# Editing a nanobody against an Omp19 domain protein

The target is an alkaline proteinase inhibitor/outer membrane lipoprotein Omp19 domain-containing protein from Alphaproteobacteria, possibly a single domain of it: MFADVGAAHAQNYAWRTDVLPSLEGTWVKRGQDCTKDTSLIMIFSAGGYRWRKAPTDWGYARGKYSWQQGATSTAFRLQRFNVESGADFLFTVVGDEMRKFTYASGRLVRFERCPD

The starting nanobody: QVQLVESGGGVVQTGDSLMLSCTVSGHSISNYDVGWFRQTPRKQREFVAAINDEGTSTIYGNSVKGRFTVSRDNAKNMVYLRMNSLKPEDTAVYFCAVDSDGDKPRRPPREYDYWGQGTQVTVSS

Structure prediction before any mutation:
């Protein structure tokens, strides 16, 4: 089965505030521990995501998602970017793994779902 | 609180080499992209070098490219700046700064999350 590599640069879906359901929740960088305050955590919700900058300091990235019903991936556009032609990240969920792809650098980082 | 500490500064002669170190207390440096900057009293901070969190990508300022090397050892919680072929023009306070966003190593100084207090490097002619 062919994967749709690189197709998310020009989204033809509406940009929306609601998060892709499979992406919603708390994620830790692969190999790190969800219970440690030194771990890189990302938390996705409507309107954007938070990430742990430091043990007691969190960042917030306001933006919008682009996905359709049944999708396992979503583009994300940061509010601070001029994104008339594309997205900043592609988030892909496969079970309990999430992959963050950064379009500007081609960088891929893997995360694991944290327990509720 | 996150605190960055630079070390290894000093007074050296033109042509000498020096290695600066940067570490972070209370957190792991492995979650950050790291930038090195330098400043003299009358100038804005100048970008020197940057390295991504995994050490797989580096960028250098034009005035130091070919002479300086940035590296990291995440197991030791350290980032290094090796400065070769030093010139009087390299005299400055050197700062490390960290960026938790991780998407671009060439951020302007105001967009880095945490900064060290700096270490002086003085190169005599």
């Amino acid at each position: 089965m062919f994967a749709d590599v690189g197709a998310a640069h020009a989204q033809n879906y509406a940009w929306r505030t609601d998060v892709l359901p499979s992406l919603e929740g708390t994620w830790v960088k692969r190999g790190q521990d969800c219970t440690k305050d030194t771990s890189l955590i990302m938390i996705f919700s409507a309107g954007g995501y938070r990430w742990r900058k430091a043990p007691t300091d969190w960042g917030y990235a306001r933006g919008k998602y682009s996905w359709q019903q049944g999708a396992t991936s979503t583009a994300f556009r940061l509010q601070r970017f001029n994104v008339e032609s594309g997205a900043d990240f592609l988030f892909t969920v496969v079970g309990d793994e999430m992959r963050k792809f950064t379009y500007a650098s081609g960088r891929l980082v893997r995360f694991e779902r944290c327990p509720d | 609180q996150v605190q960055l500490v630079e070390s290894g500064g000093g007074v050296v002669q033109t042509g000498d080499s020096l290695m600066l170190s940067c570490t972070v207390s209370g957190h792991s440096i492995s979650n950050y992209d790291v930038g090195w900057f330098r400043q003299t009293p009358r100038k804005q901070r100048e970008f020197v070098a940057a390295i991504n969190d995994e050490g797989t990508s580096t960028i250098y300022g034009n005035s130091v490219k070919g002479r300086f090397t940035v590296s990291r050892d995440n197991a030791k919680n350290m980032v290094y700046l090796r400065m070769n072929s030093l010139k009087p023009e390299d005299t400055a306070v050197y700062f490390c700064a960290v960026d938790s966003d991780g998407d671009k190593p060439r951020r302007p100084p105001r967009e880095y999350d945490y900064w060290g207090q700096g270490t002086q490097v003085t190169v005599s002619s």

The starting site was rich in basic residues. The binder's Asp33 and Asp53 formed salt bridges with target Arg107, and Asp53 also with target Lys29. CDR1 lay against target Gln32, Thr38 and Lys53–Pro55, while CDR3 reached target Trp51, Lys53 and Phe89.

All structures and binding outcomes here were computed, and none was measured. Numbering is sequential along each chain. Edited residues always belong to the binder, and the parent is the best design at that point.

## Variant 1

Leucine went in place of Gly102, a CDR3 residue whose backbone hydrogen-bonded to target Arg107. Predicted affinity improved greatly, and this became the parent.

The leucine packed against target Lys29, Arg107 and Val109, probably covering nonpolar surface that glycine left bare. Its neighbors gained contacts too: Asp101 with target Lys100, and Asp103 with target Thr102 and Ser105.

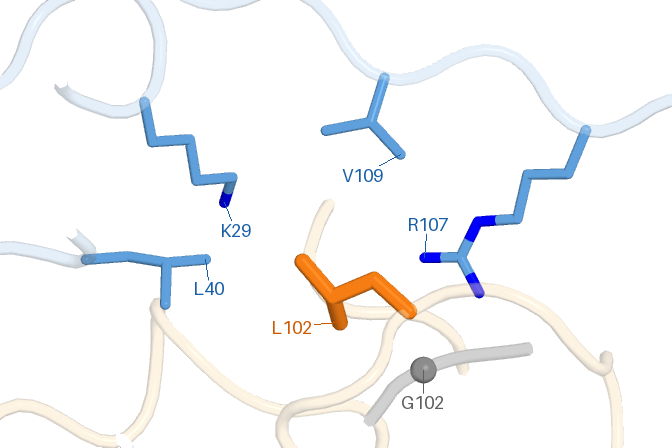
Leucine in place of Gly102 beside target Lys29, Leu40, Arg107 and Val109, with the old side chain gray, the new one orange and target residues blue. Dashes in these pictures mark polar contacts in a single prediction; the text follows the consensus of the predictions, so the two can differ.

## Variant 2

This variant had aspartate in place of Asn52 (CDR2), which grazed target Arg107, and lysine in place of Asp101, which lay on target Trp51 and bonded through its backbone to target Lys100. It was expected to bind far less tightly than the parent.

No reliable pose emerged, leaving the cause open.

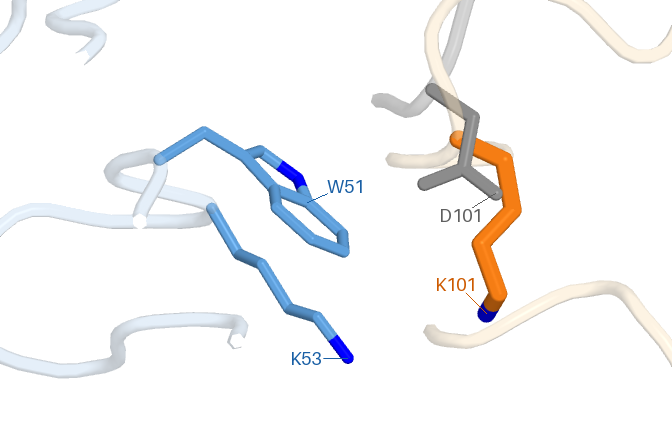
Lysine in place of Asp101, overlaid on the parent's pose near target Trp51 and Lys53.

## Variant 3

Phenylalanine went in place of Tyr32, isoleucine in place of Asp53 and glutamate in place of Asp101. Tyr32 had packed against target Lys53 and bonded to its backbone, Asp53 had paired with target Lys29 and Arg107, and Asp101 had touched target Trp51 and Lys100. Predicted affinity fell sharply.

The docking was uncertain. Losing the tyrosine hydroxyl or the salt bridges could have hurt, but neither was tested alone.

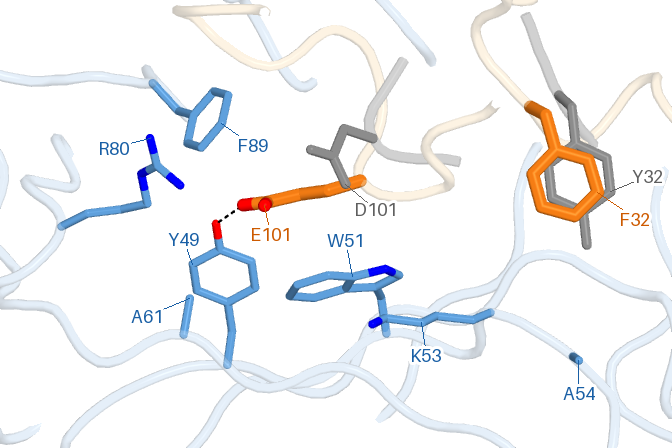
Glutamate in place of Asp101 and phenylalanine in place of Tyr32, near target Trp51, Lys53 and Phe89.

## Variant 4

CDR3 received glutamine in place of Ser100, isoleucine in place of Leu102 and phenylalanine in place of Tyr114. Ser100 had hydrogen-bonded to target Trp51, Leu102 had covered the target's Val109 patch, and Tyr114 had bonded to target Asp57 while lying on Lys53 and Ala54. In the model, these edits strongly disfavored complex formation.

No dependable pose was found. The loss of two hydrogen-bonding hydroxyls may have contributed.

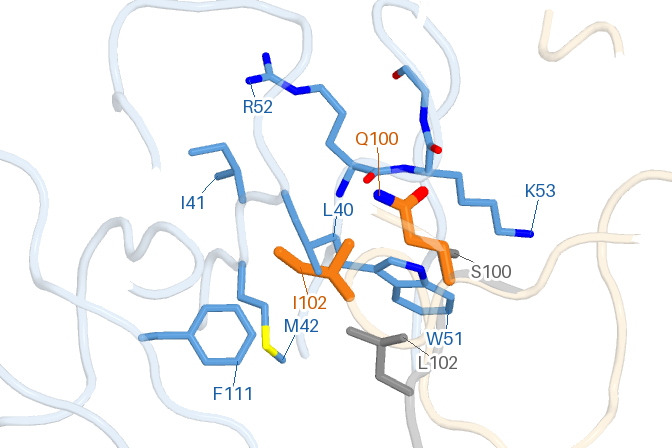
Isoleucine in place of Leu102 and glutamine in place of Ser100, overlaid on the parent's pose near target Leu40, Trp51 and Lys53.

## Variant 5

Tyrosine went in place of Asn31, which in CDR1 hydrogen-bonded to target Gln32 and the Thr38 backbone. The predicted grip was much looser than before.

The ring packed on target Thr38–Leu40, Arg52 and Lys53 and bonded to the Ser39 and Arg52 backbones, while Asp101 gained a bond to target Trp51. However, the asparagine's bonds vanished, Leu102 left target Arg107 and Tyr114 left target Lys53. The extra bulk probably unsettled CDR3.

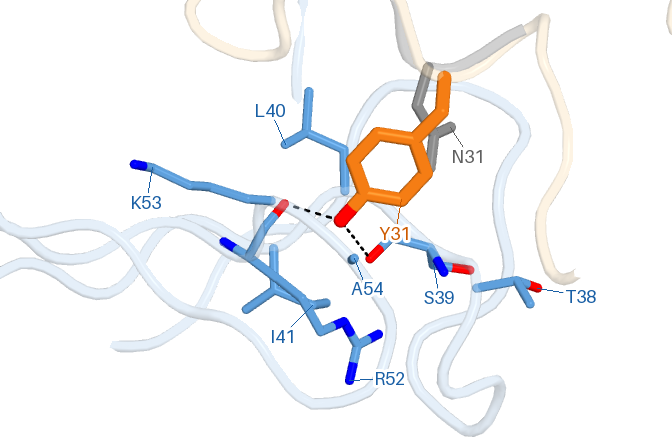
Tyrosine in place of Asn31, near target Thr38, Ser39, Leu40, Arg52 and Lys53.

## Variant 6

Proline went in place of the binder's own Arg107, a CDR3 residue with no persistent target contact. This yielded a binder predicted to hold on far less firmly.

Proline made no lasting contact either, but the pose shifted: Leu102 lost target Lys29, and Asp103 lost target Thr102. Its rigid backbone may have reshaped the loop.

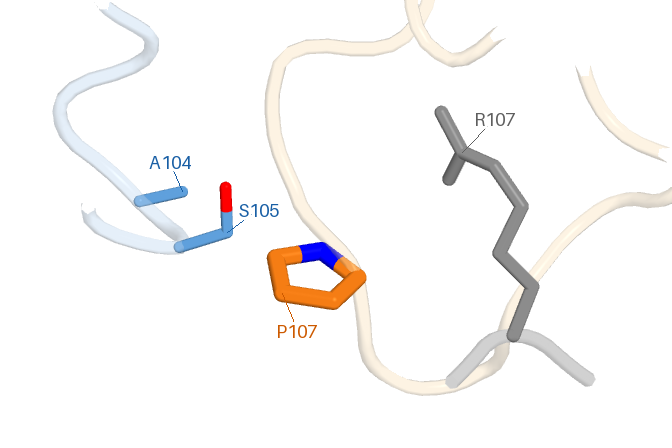
Proline in place of binder Arg107, with the old binder laid onto the new pose near target Ala104 and Ser105.

## Variant 7

Glutamate went in place of Asp53 and arginine in place of Leu102. Both old residues had touched target Lys29 and Arg107, the leucine also Val109. Computed affinity was greatly diminished.

The model could not place the binder with confidence. Arginine among basic residues plausibly meets repulsion, though the longer acid may also have fitted poorly.

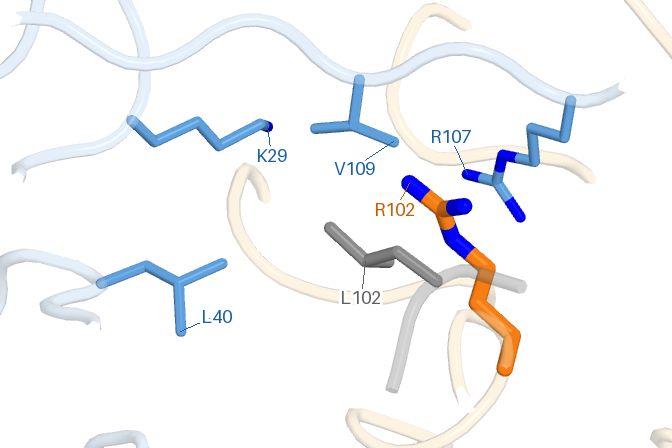
Arginine in place of Leu102, overlaid on the parent's pose near target Lys29, Leu40, Arg107 and Val109.

## Variant 8

Aspartate went in place of Pro108, a CDR3 residue without a stable hold on the target. The variant was expected to bind less tightly than the parent.

The aspartate also stayed clear, yet Leu102 lost its packing on target Arg107, suggesting an indirect effect through the loop.

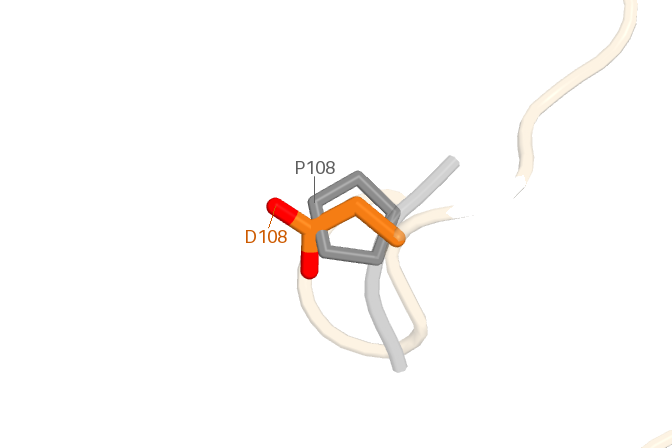
Aspartate in place of Pro108, with no target residue close enough to draw.

## Variant 9

Leucine went in place of Ser100, glutamate in place of Asp103 and phenylalanine in place of Asp113. Ser100 had bonded to target Trp51, Asp103 had touched target Phe89, Thr102 and Ser105, and Asp113 had formed a salt bridge with target Lys53. Predicted affinity dropped steeply.

No credible pose resulted. Trading two polar partners for bulky hydrophobes is a possible cause.

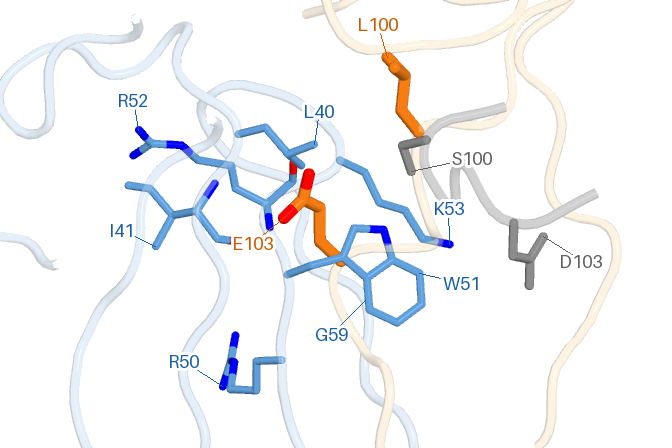
Glutamate in place of Asp103 and leucine in place of Ser100, overlaid on the parent's pose near target Trp51, Arg52 and Lys53.

## Variant 10

This variant combined aspartate in place of Asn52, lysine in place of Asp101 and aspartate in place of Pro108. Asn52 had brushed target Arg107, Asp101 had met target Trp51 and Lys100, and Pro108 had no regular partner. Relative to the parent, the combination seemed to favor complex formation in the model, and all three edits were carried forward.

The new residues kept the old contacts, and binder His27 lost target Ala54, so the contacts do not explain the gain. These same edits had fared badly when split between variants 2 and 8, so their effects did not simply add.

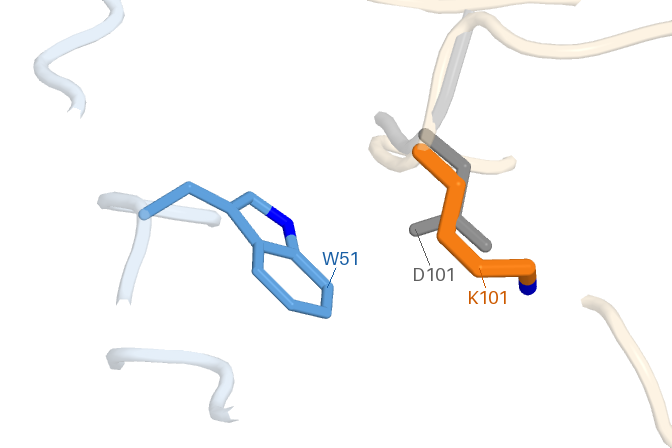
Lysine in place of Asp101, beside target Trp51.

## Variant 11

Valine went in place of Tyr32, asparagine in place of Lys101 and proline in place of Leu102. Tyr32 had held target Lys53, and Lys101 target Trp51 and Lys100. Leu102 now touched target Lys29, Leu40, Arg107 and Val109, with a backbone bond to Arg107. The modelled grip was far looser.

The pose was unreliable. Proline lacks a backbone NH and valine cannot reach as far as tyrosine, and either could have mattered.

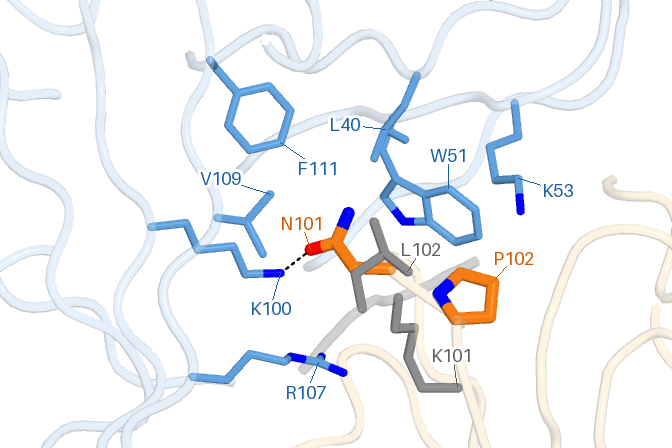
Proline in place of Leu102 and asparagine in place of Lys101, near target Trp51, Lys100, Arg107 and Val109.

## Variant 12

Aspartate went in place of Asn31, partner of target Gln32 and Thr38, and tyrosine in place of Leu102, on the target's Val109 patch. The resulting binder was predicted to grip much less firmly.

No convincing complex emerged. Aspartate lacks the amide's hydrogen-bond donor, and tyrosine may have been too large.

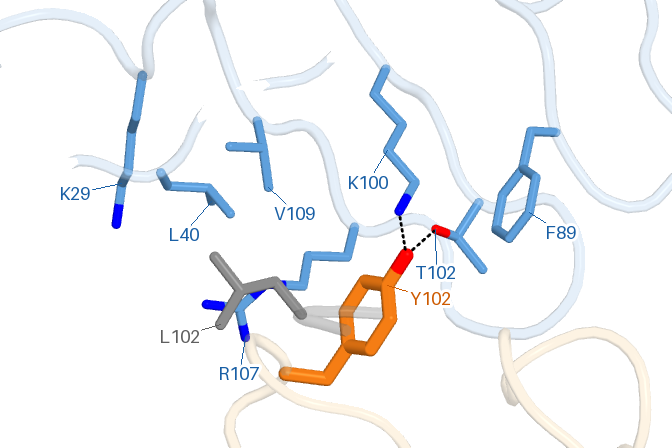
Tyrosine in place of Leu102, near target Lys29, Leu40, Arg107 and Val109.

## Variant 13

Serine went in place of Tyr32, arginine in place of Leu102 and asparagine in place of Asp113. Tyr32 and Asp113 had both held target Lys53, while Leu102 had packed around target Arg107 and Val109. Predicted affinity was severely reduced.

The binder found no settled position, perhaps because it lost a ring and a salt bridge while bringing positive charge to a basic patch.

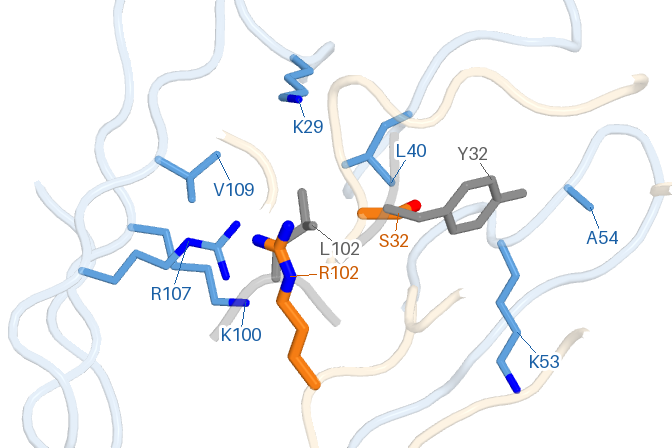
Arginine in place of Leu102 and serine in place of Tyr32, overlaid on the parent's pose near target Lys29, Lys53 and Arg107.

## Variant 14

CDR1 received tyrosine in place of His27, which rested on target Thr38 and Pro55, and arginine in place of Ser30, whose backbone bonded to target Lys29. The variant was expected to bind more tightly and became the parent.

Tyr27 packed along target Asp37–Ser39 and Arg52–Pro55, bonding to the Ser39 and Arg52 backbones. The new arginine kept the Lys29 bond and added one to the backbone of target Arg30, though its charge sat near Lys29. Asn31 gained target Leu40, while Leu102 lost its backbone bond to target Arg107. The tyrosine's reach is an appealing explanation, but neither edit was isolated.

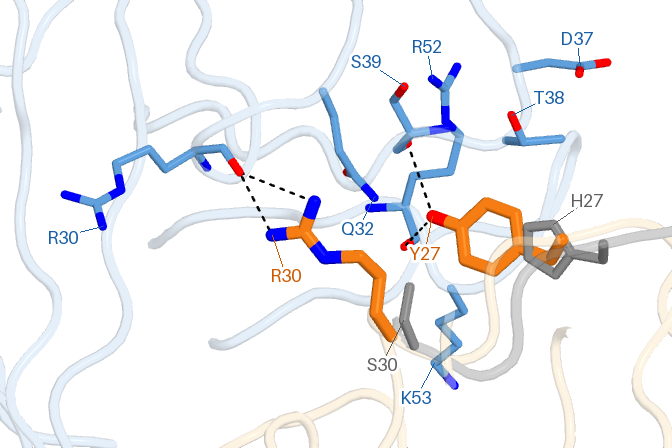
Tyrosine in place of His27 and arginine in place of Ser30, near target Arg30, Thr38, Ser39 and Arg52.

## Variant 15

Tyrosine went in place of Gly26 (CDR1), which skimmed target Thr38 and Pro55, and arginine in place of Lys104 (CDR3), which skimmed target Ala104, Ser105 and Arg107. Predicted affinity stayed about level, so the parent was kept.

Tyr26 remained marginal, Arg104 packed on target Ser105, and binder Gln1 picked up target Thr56. These contacts were probably too peripheral to matter.

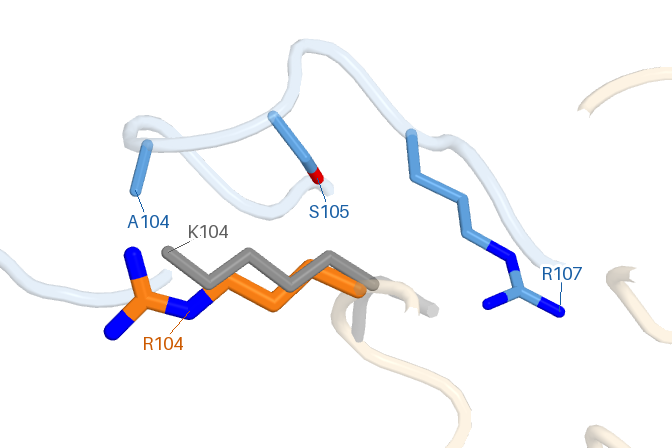
Arginine in place of Lys104, near target Ala104, Ser105 and Arg107.

## Variant 16

Arginine went in place of Gly26, at the fringe of target Thr38 and Pro55. In the model this left complex formation essentially unaffected, and the parent stayed.

The arginine hardly reached the target, and Tyr27 lost target Ser39 at no evident cost. Position 26 probably points mostly into solvent.

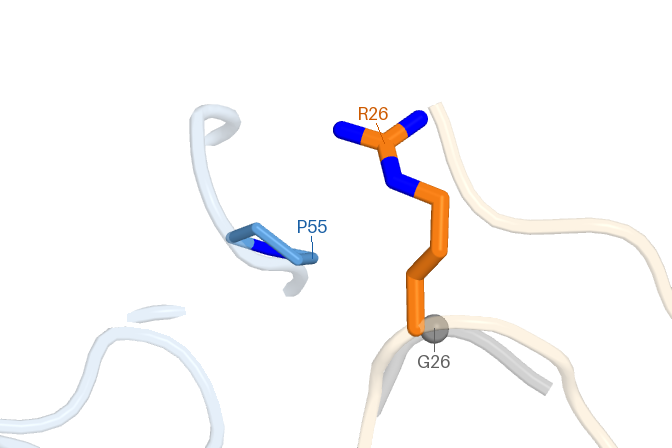
Arginine in place of Gly26, near target Pro55.

## Variant 17

Tyrosine went in place of the peripheral Gly26, isoleucine in place of Tyr27 and valine in place of Leu102. Tyr27 had spanned target Asp37–Ser39 and Arg52–Pro55, and Leu102 had touched target Arg107 and Val109. The predicted grip was much looser.

No trustworthy pose was obtained. Since tyrosine at 26 was tolerated in variant 15, the shorter side chains at 27 and 102 are the likelier causes.

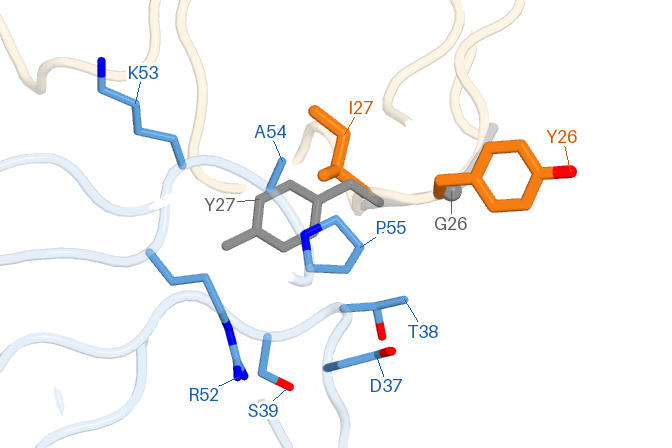
Isoleucine in place of Tyr27 and tyrosine in place of Gly26, overlaid on the parent's pose near target Thr38, Ser39, Arg52 and Pro55.

## What the target wants

The best design was variant 14, carrying Tyr27, Arg30, Asp52, Lys101, Leu102 and Asp108. It had a confidently modelled interface and was predicted to bind far better than the start.

Its sequence: QVQLVESGGGVVQTGDSLMLSCTVSGYSIRNYDVGWFRQTPRKQREFVAAIDDEGTSTIYGNSVKGRFTVSRDNAKNMVYLRMNSLKPEDTAVYFCAVDSKLDKPRRDPREYDYWGQGTQVTVSS

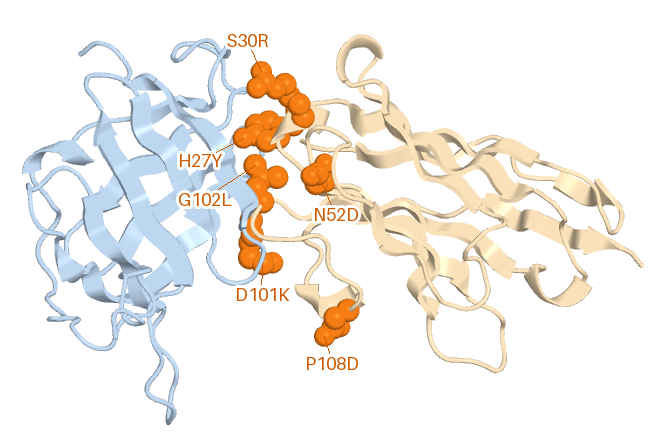
The final complex, with the target pale blue, the binder pale orange and side chains differing from the start as orange spheres.

The predictions most clearly favor leucine at binder position 102, against target Arg107 and Val109. Every replacement fared badly, although always alongside other edits. In CDR1 they favor tyrosine at 27, introduced with Arg30, and a small amide at 31 rather than tyrosine.

The modelled interface also rests on acids at binder positions 33, 53 and 113, facing target Arg107, Lys29 and Lys53. Hydroxyls at 32, 100 and 114 serve the target's Lys53 backbone, Trp51 and Asp57, and binder Asp103 meets target Phe89, Thr102 and Ser105. None of these was edited alone.

Binder positions 26 and 104 appeared tolerant. The predictions argue against stripping out the polar anchors, against proline at binder position 107, and against taking Asp108 without Asp52 and Lys101, or that pair without Asp108.